Designing an antibody Fv against a Rop family protein

The target is the Rop family plasmid primer RNA-binding protein from Enterobacteriaceae.

Target sequence: MTRQESAALNMAKFIRAQTLLLLERLEQMDLDEAAGCCEHLHYQAEALYAMLNAQIGEENACKSVNGCAIQCAAVRRGRGVGA

Starting Fv, with heavy (H:) and light (L:) chains each numbered sequentially: VH: QVQLVQSGAEVKKPGASVKVSCKASGYTFTTYGLSWVRQAPGQGLEWMGVIRKDGSPKYAQKLQGRVTMTTDTSTSTAYMELRSLRSDDTAVYYCARLRVYYENVWGQGTTVTVSS VL: DIQMTQSPSSLSASVGDRVTITCRASEDIPFRLSWYQQKPGKAPKLLIYAAEILRTGVPSRFSGSGSGTDFTLTISSLQPEDFATYYCQQLYPPYTFGQGTKLEIK

Folding the sequences together gives this model.
């Protein structure tokens, strides 16, 4: 994994975590509408991290196998969250 | 203050049904889902299901067909009905407010005893 | 359904000890894992969510780590009020709990 790939993953993970921290704070302030908006933002941050992690993982797996066909399109999907 | 207040203890016979209520206050009821979790005496926590904020339920596979979860938004109250009760349904039943990845507010619990 | 297996089932420790409780999922659950503390006759109390985020108001001696299938709750310096039963819960529907770990005073 390259330095740029590692940095992007760490940034995406940080954003995912920060949206959860903000969400908890908004709940404590009784700002339900903003909290709803923040919850949506968090789901997008989660999806971004999952997509980025899968794309980097597929790329690295192809490089590691030597002679890997260009079939690095599979994306592992997380399960949805109901609430 | 966010609170979930549950209905009182129930004693039931096998084959009967029970309906537990959970009244929410201190927040906008329609912005959260509610989970139901039970705990048999001396046992661990068992997730029963969730009623999502859009009113759609999801139930644990073990309870599918015997449980119904509903809400009444006009009274900010959630309901869990468990039918065809058996002695192994004896438990404390909790409602809990679902936030993204956790139940962050819990009701006080409702003891349901099923005995012949 | 995703099965959650906690280790150990029970644990005896002294005040001041470092305690580690583990939770293993039967399939990948990238990070949506919560830890709860429950005392007798009380509802569970949320400690940690998203595997590693400490809930506001929870003492900093509690920490969480892990991803995928293996997750850990750590109490860095055990206090008298920490003797309780601890549960993990995975938050991919259906939201299954681990069987619990009873932490007792030695």
């Amino acid at each position: 994994m390259t330095r740029q790939e590692s940095a992007a993953l760490n940034m995406a993970k940080f954003i995912r975590a920060q949206t959860l921290l903000l969400l908890e704070r908004l709940e404590q302030m009784d700002l339900d509408e903003a909290a709803g908006c923040c919850e949506h933002l968090h789901y997008q941050a989660e999806a971004l991290y999952a997509m980025l992690n899968a794309q980097i993982g597929e790329e690295n797996a192809c490089k590691s196998v030597n002679g890997c066909a260009i079939q690095c399109a599979a994306v592992r999907r997380g399960r949805g969250v109901g609430a | 203050q966010v609170q979930l207040v549950q209905s009182g203890a129930e004693v039931k016979k096998p084959g009967a049904s029970v309906k537990v209520s959970c009244k929410a206050s201190g927040y906008t009821f329609t912005t959260y889902g509610l989970s139901w979790v039970r705990q048999a005496p001396g046992q661990g926590l068992e997730w029963m299901g969730v009623i999502r904020k859009d009113g759609s339920p999801k139930y644990a596979q073990k309870l599918q067909g015997r449980v119904t979860m509903t809400t009444d938004t006009s009274t900010s109250t959630a309901y869990m009905e468990l039918r065809s009760l058996r002695s192994d349904d004896t438990a404390v039943y909790y409602c809990a407010r679902l936030r993204v990845y956790y139940e962050n507010v819990w009701g006080q619990g409702t003891t349901v005893t099923v005995s012949s | 359904d995703i099965q959650m297996t906690q280790s150990p089932s029970s644990l005896s420790a002294s005040v001041g000890d470092r305690v580690t409780i583990t939770c293993r999922a039967s399939e990948d659950i990238p990070f949506r894992l919560s830890w709860y503390q429950q005392k007798p006759g009380k509802a569970p109390k949320l400690l940690i969510y998203a595997a590693e985020i400490l809930r506001t108001g929870v003492p900093s001696r509690f920490s969480g780590s892990g991803s995928g299938t293996d997750f850990t709750l750590t109490i860095s310096s055990l206090q008298p009020e920490d003797f309780a039963t601890y549960y993990c819960q995975q938050l991919y529907p259906p939201y299954t709990f681990g069987q619990g770990t009873k932490l007792e005073i030695k």

All structures and effects of substitutions described here are computational predictions, not measurements.

1. The first variant carries H:Y27F/H:R99L/L:F31W. The starting design, our initial template, cannot be placed reliably on the target, so the old residues have no assignable contacts. Following these substitutions, the complex shows impaired predicted binding. Its placement is also uncertain, leaving no contacts to explain the decline, and the template stays.

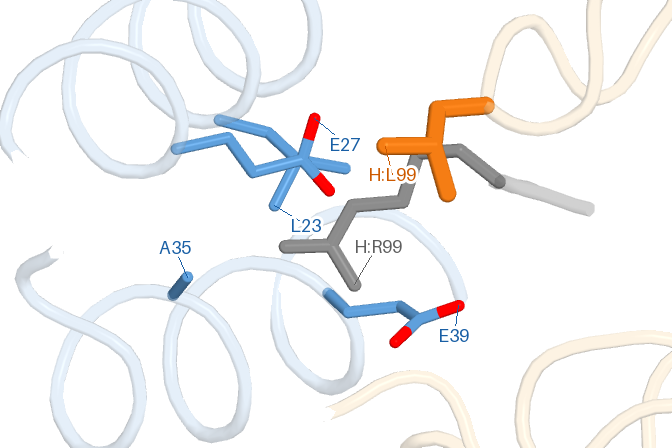
H:R99L with target Leu23, Glu27, Ala35 and Glu39; close-ups show the old side chain in gray, the new one in orange and target residues in blue. Throughout, dashed lines are the polar contacts of just the one model drawn; the description keeps to bonds found in a majority of the models.

2. L:F31Y adds a hydroxyl to a CDR-L1 ring whose contacts are undefined. On this prediction, it would leave binding about the same. L:Tyr31 is modelled against target Arg16 and Glu46, with hydrogen bonds to His42 and Glu46 (residues without a prefix belong to the target). These contacts bring no clear gain, and the substitution is not kept.

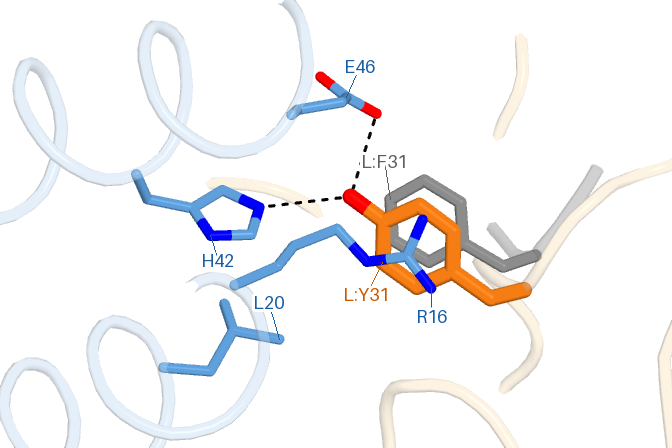
L:F31Y with target Arg16, Leu20, His42 and Glu46.

3. H:R52Y replaces a CDR-H2 arginine, also without defined contacts, with a neutral aromatic residue. After this substitution, the predicted affinity is higher. The complex now has a defined arrangement, but H:Tyr52 makes no consistent contact with the target, so its effect may be indirect. This variant becomes the template.

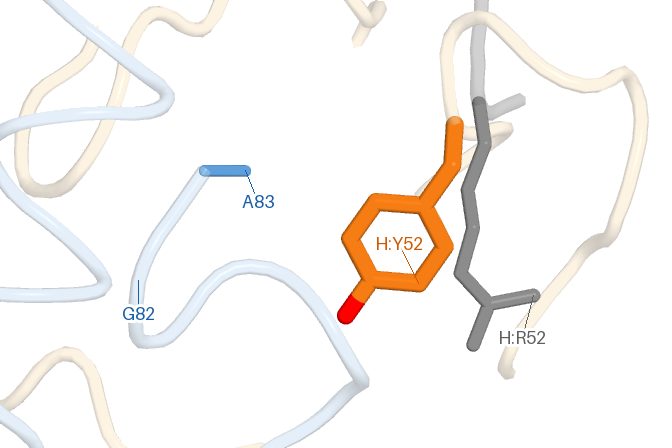
H:R52Y with target Gly82 and Ala83.

4. Next comes H:T31S/L:F31Y/L:I53L. In the template, H:Thr31 grazes Asp32 and Glu39, L:Phe31 rests against Arg16 and Glu46, and L:Ile53 in CDR-L2 covers Leu20 and Leu21. This variant is predicted to be a stronger binder than the template. H:Ser31 only brushes Asp32, L:Tyr31 keeps the ring's packing and adds a hydrogen bond to Glu46, and L:Leu53 reaches Ala17 as well as both leucines. The added bond and wider nonpolar coverage may each help, though neither is isolated. All three substitutions carry forward.

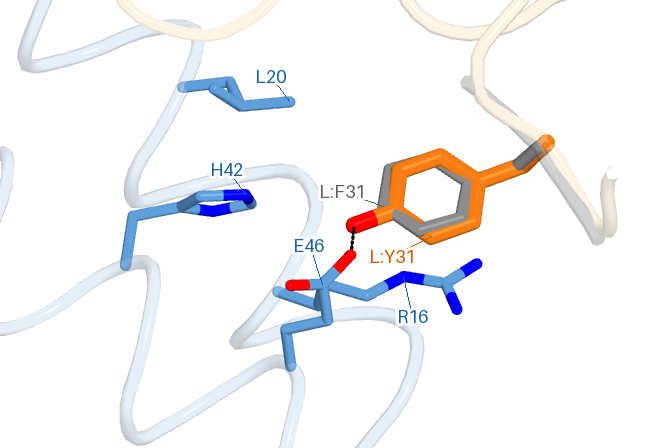
L:F31Y with target Arg16, Leu20, His42 and Glu46.

5. L:T56S removes a methyl group from a CDR-L2 threonine that lies against Gln28 and forms both backbone and side-chain hydrogen bonds with Glu24. In this variant, the modelled association with the target is about as strong as in the template. L:Ser56 retains only the backbone bond, suggesting that the other contacts contribute little. The template keeps threonine.

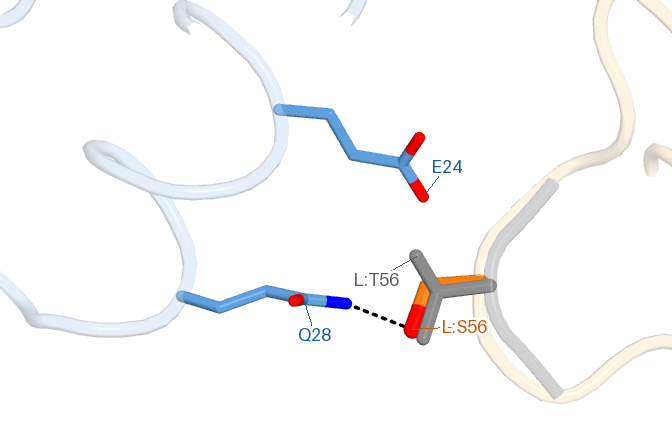
L:T56S with target Glu24 and Gln28.

6. Consider H:T28G/H:V100K/L:Y49N. H:Thr28 touches and hydrogen-bonds to Asp32, while H:Val100 in CDR-H3 sits among Leu20, Leu23 and Glu39. The framework residue L:Tyr49 lies across Leu20 and Glu24, hydrogen-bonding to the latter. The interface after these substitutions is predicted to be far less stable, and no reliable arrangement emerges. A long, charged lysine may fit poorly beside the leucines, and asparagine cannot supply the broad surface of a ring, but the causes cannot be separated. The template is unchanged.

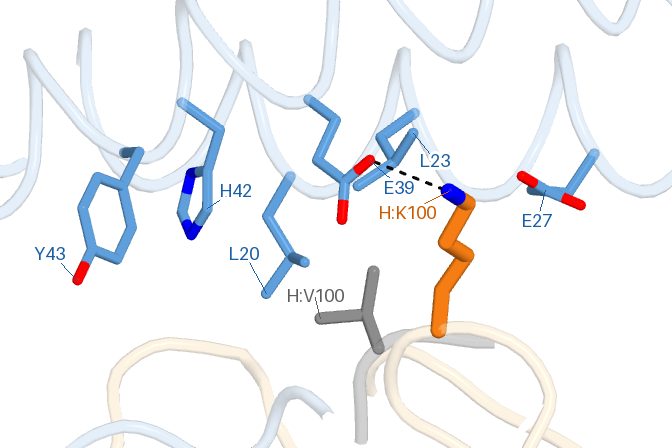
H:V100K with target Leu20, Leu23, Glu27, Glu39, His42 and Tyr43.

7. In H:Y102K/L:Y49Q/L:A50S, the outgoing H:Tyr102 hydrogen-bonds to Glu27, L:Tyr49 engages Leu20 and Glu24, and L:Ala50 just reaches Leu20. Following these substitutions, the complex shows severely impaired predicted binding, and the new contacts cannot be assigned. As in variant 6, a polar amide replaces the ring of L:Tyr49, making lost packing over Leu20 a reasonable suspect. The variant is set aside.

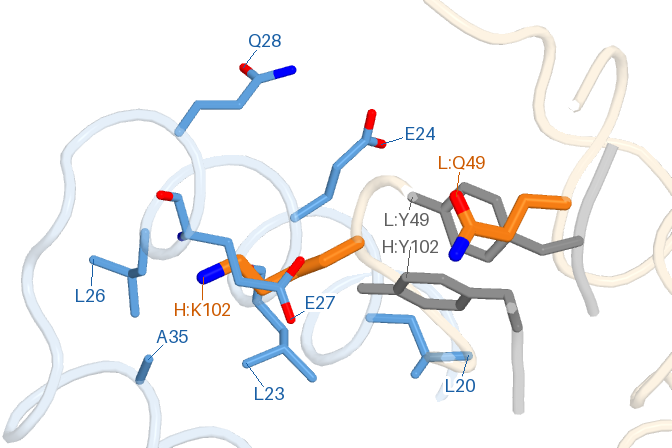
H:Y102K/L:Y49Q superimposed on the template's arrangement, with target residues including Leu20, Leu23, Glu24 and Glu27.

8. L:I29V/L:R32K makes two conservative changes in CDR-L1, where L:Ile29 has no persistent target contact and L:Arg32 forms a salt bridge with Glu46. On this prediction, the pair would make binding stronger. L:Lys32 preserves the bridge, and L:Val29 still has no regular partner. Elsewhere, the hydrogen bond to Asp32 passes from H:Thr28 to H:Ser31, and H:Tyr102 settles against Glu27. The local contacts do not explain the gain, which may reflect a subtle adjustment of the whole interface. This is the new template.

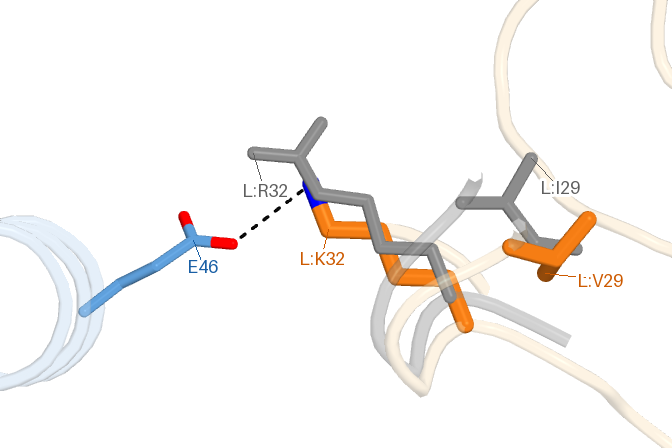
L:I29V/L:R32K with target Glu46.

9. L:Y31V/L:L53T introduces two smaller, beta-branched side chains. L:Tyr31 currently leans on Arg16 and hydrogen-bonds to Glu46, and L:Leu53 covers Ala17, Leu20 and Leu21. After these substitutions, the computed affinity is much lower, with no dependable placement. Valine lacks the reach and hydroxyl of tyrosine, and threonine brings polarity to a nonpolar patch, so either could be responsible. Neither is kept.

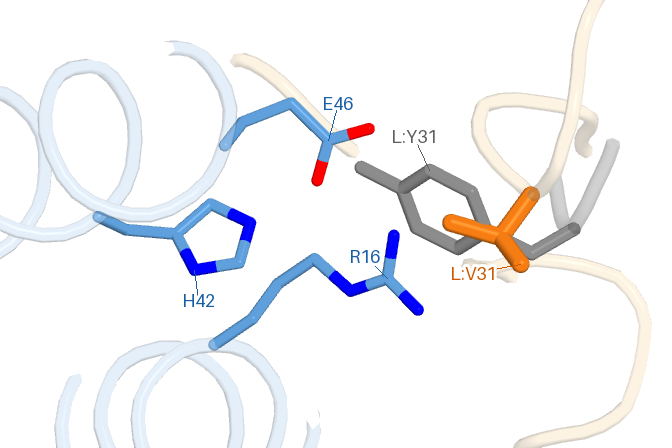
L:Y31V with target Arg16, His42 and Glu46.

10. L:Y31Q/L:R55N replaces the same tyrosine beside Arg16 and Glu46, together with a CDR-L2 arginine that grazes Glu24. This variant is expected to be a far weaker binder than the template, and its contacts are unresolved. Glutamine can donate hydrogen bonds, so the result hints that the ring of L:Tyr31 matters, although removing a positive charge near Glu24 may also cost something. The template stands.

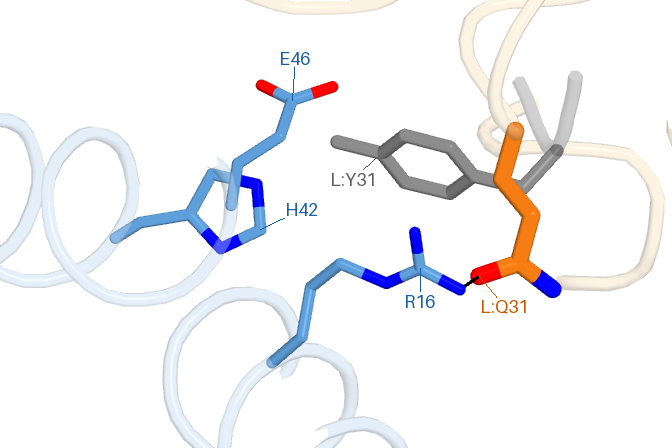
L:Y31Q with target Arg16, His42 and Glu46.

11. In H:L98Y/H:Y102R/L:P30S, only H:Tyr102 starts with a consistent partner, touching and hydrogen-bonding to Glu27. In this variant, the modelled association is stronger than in the template. H:Arg102 forms a salt bridge with Glu27, L:Ser30 brushes Arg16, and H:Tyr98 has no lasting target contact.

The Fv also shifts. H:Arg99 trades packing against Leu23 and Glu27 for Glu39, H:Val100 gains His42, and H:Tyr101 exchanges His42 for Glu46. Charge pairing with this acidic surface is a plausible reason for the gain, but the shift and the other substitutions may share the credit. All three enter the template.

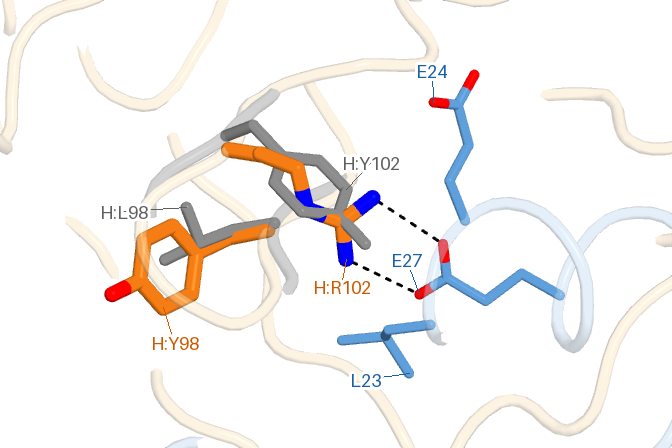
H:L98Y/H:Y102R with target Leu23, Glu24 and Glu27.

12. Now take H:Y32N/H:R99F. H:Tyr32 in CDR-H1 rests on Glu27 and hydrogen-bonds to it, while H:Arg99 forms salt bridges with Glu27 and Glu39 and lies along Ala35 and Glu39. The interface after these substitutions is computed to be much less stable.

H:Asn32 has no consistent contact, and H:Phe99 meets Leu23 and Glu27 without pairing any charge. Among other rearrangements, H:Arg97 picks up a bridge to Glu27, and H:Val100 leaves His42. The new bridge apparently cannot make up for losing both the H:Tyr32 ring and the H:Arg99 bridges. The template is retained.

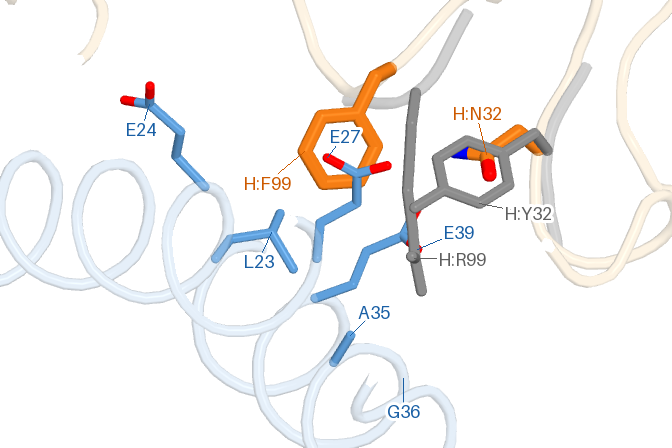
H:Y32N/H:R99F with target Leu23, Glu24, Glu27, Ala35, Gly36 and Glu39.

13. H:Y32N/H:R102F/L:Y49H alters two partners of Glu27, along with the tyrosine over Leu20 and Glu24. Following these substitutions, the complex shows greatly impaired predicted binding. H:Asn32 and H:Phe102 only skim Glu27. L:His49 keeps the Leu20 contact and the Glu24 hydrogen bond but loses the packing against Glu24, and L:Tyr31 loses a hydrogen bond to His42. Leaving Glu27 poorly partnered is a likely contributor, though it is not tested alone. The variant is dropped.

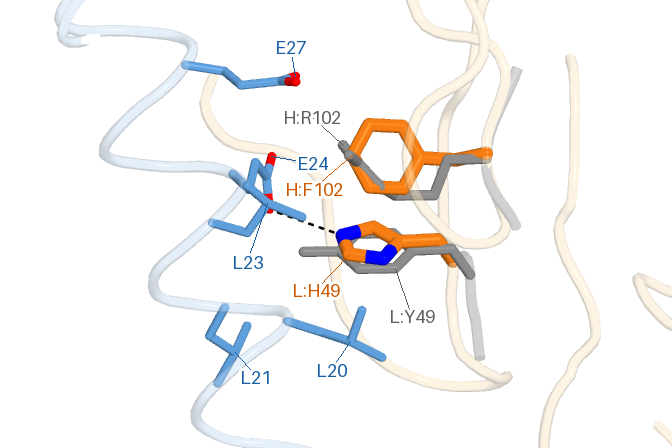
H:R102F/L:Y49H with target Leu20, Leu21, Leu23, Glu24 and Glu27.

14. H:S31T/L:S30F/L:Y49T changes a serine hydrogen-bonded to Asp32, a serine lightly touching Arg16, and again the tyrosine over Leu20 and Glu24. On this prediction, the combination would make binding far weaker, and no trustworthy arrangement remains. H:Thr31 is compatible with a defined complex in variant 3, so suspicion falls more on the lost L:Tyr49 ring or the added bulk of L:Phe30. The template stays.

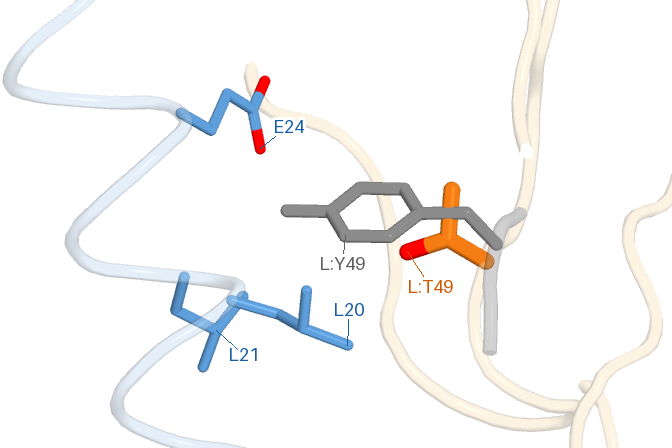
L:Y49T superimposed on the template's arrangement, with target Leu20, Leu21 and Glu24.

15. In H:Y32F/H:V100A/L:K32R, the outgoing H:Tyr32 touches and hydrogen-bonds to Glu27, and L:Lys32 pairs with Glu46. H:Val100 is surrounded by Leu20, Leu23, Glu39, His42 and Tyr43. After these substitutions, the predicted affinity is higher.

H:Phe32 still rests on Glu27, suggesting that the hydroxyl is dispensable here. H:Ala100 retains only Tyr43, the restored L:Arg32 maintains the bridge, and H:Arg99 regains Leu23. The contacts do not readily explain the gain, although a smaller residue might let CDR-H3 seat more comfortably. All three substitutions are kept.

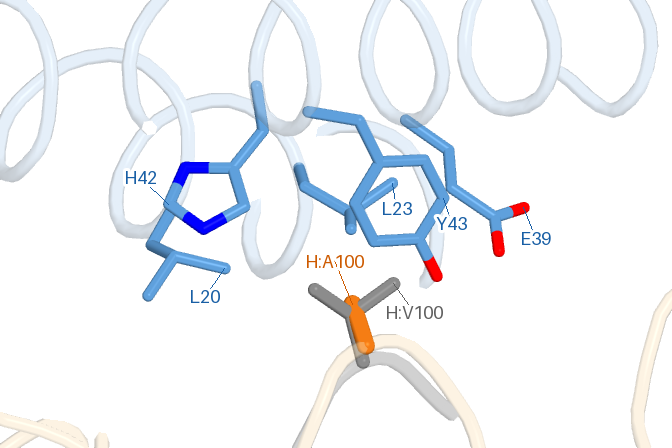
H:V100A with target Leu20, Leu23, Glu39, His42 and Tyr43.

Variant 15 is the best design overall, with predicted binding far stronger than that of the start.

Final sequence: VH: QVQLVQSGAEVKKPGASVKVSCKASGYTFTSFGLSWVRQAPGQGLEWMGVIYKDGSPKYAQKLQGRVTMTTDTSTSTAYMELRSLRSDDTAVYYCARYRAYRENVWGQGTTVTVSS VL: DIQMTQSPSSLSASVGDRVTITCRASEDVSYRLSWYQQKPGKAPKLLIYAAELLRTGVPSRFSGSGSGTDFTLTISSLQPEDFATYYCQQLYPPYTFGQGTKLEIK

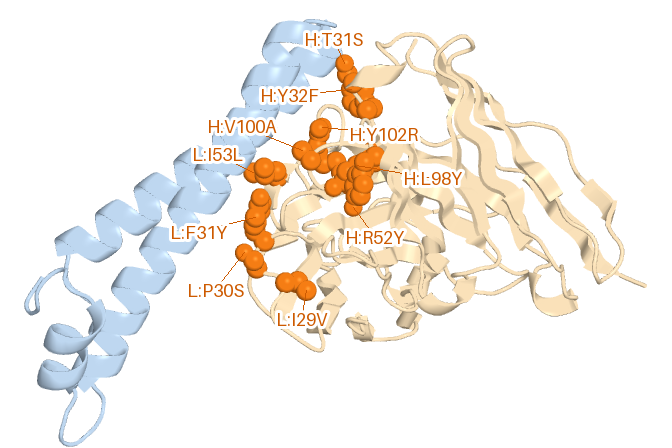
The whole final complex, with the target in pale blue, the binder in pale orange and side chains that differ from the start as orange spheres.

What does this target want from a binder? On its acidic helical surface, the predictions favor positive side chains: H:Arg99 and H:Arg102 at Glu27, H:Arg99 and H:Lys53 at Glu39, and L:Arg32, or a lysine there, at Glu46. They also favor aromatic rings beside these charges, with H:Phe32 on Glu27, H:Tyr101 against Tyr43 and Glu46, and L:Tyr31 against Arg16 while hydrogen-bonding to His42 and Glu46.

Over the nonpolar patch of Ala17, Leu20 and Leu21, the predictions favor the aliphatic L:Leu53, with L:Tyr49 spanning Leu20 and Glu24. Small hydroxyl-bearing residues suit Asp32 (H:Ser31) and Glu24 (L:Thr56). Position H:100 is best kept small and nonpolar, and H:Tyr52 is favored despite having no consistent contact.

The predictions argue against replacing L:Tyr49 or L:Tyr31 with smaller side chains, removing the ring at H:32, or exchanging the arginines facing Glu27 for phenylalanine. Each of these cautions comes from combined substitutions, so it marks a likely risk whose individual cost is unknown.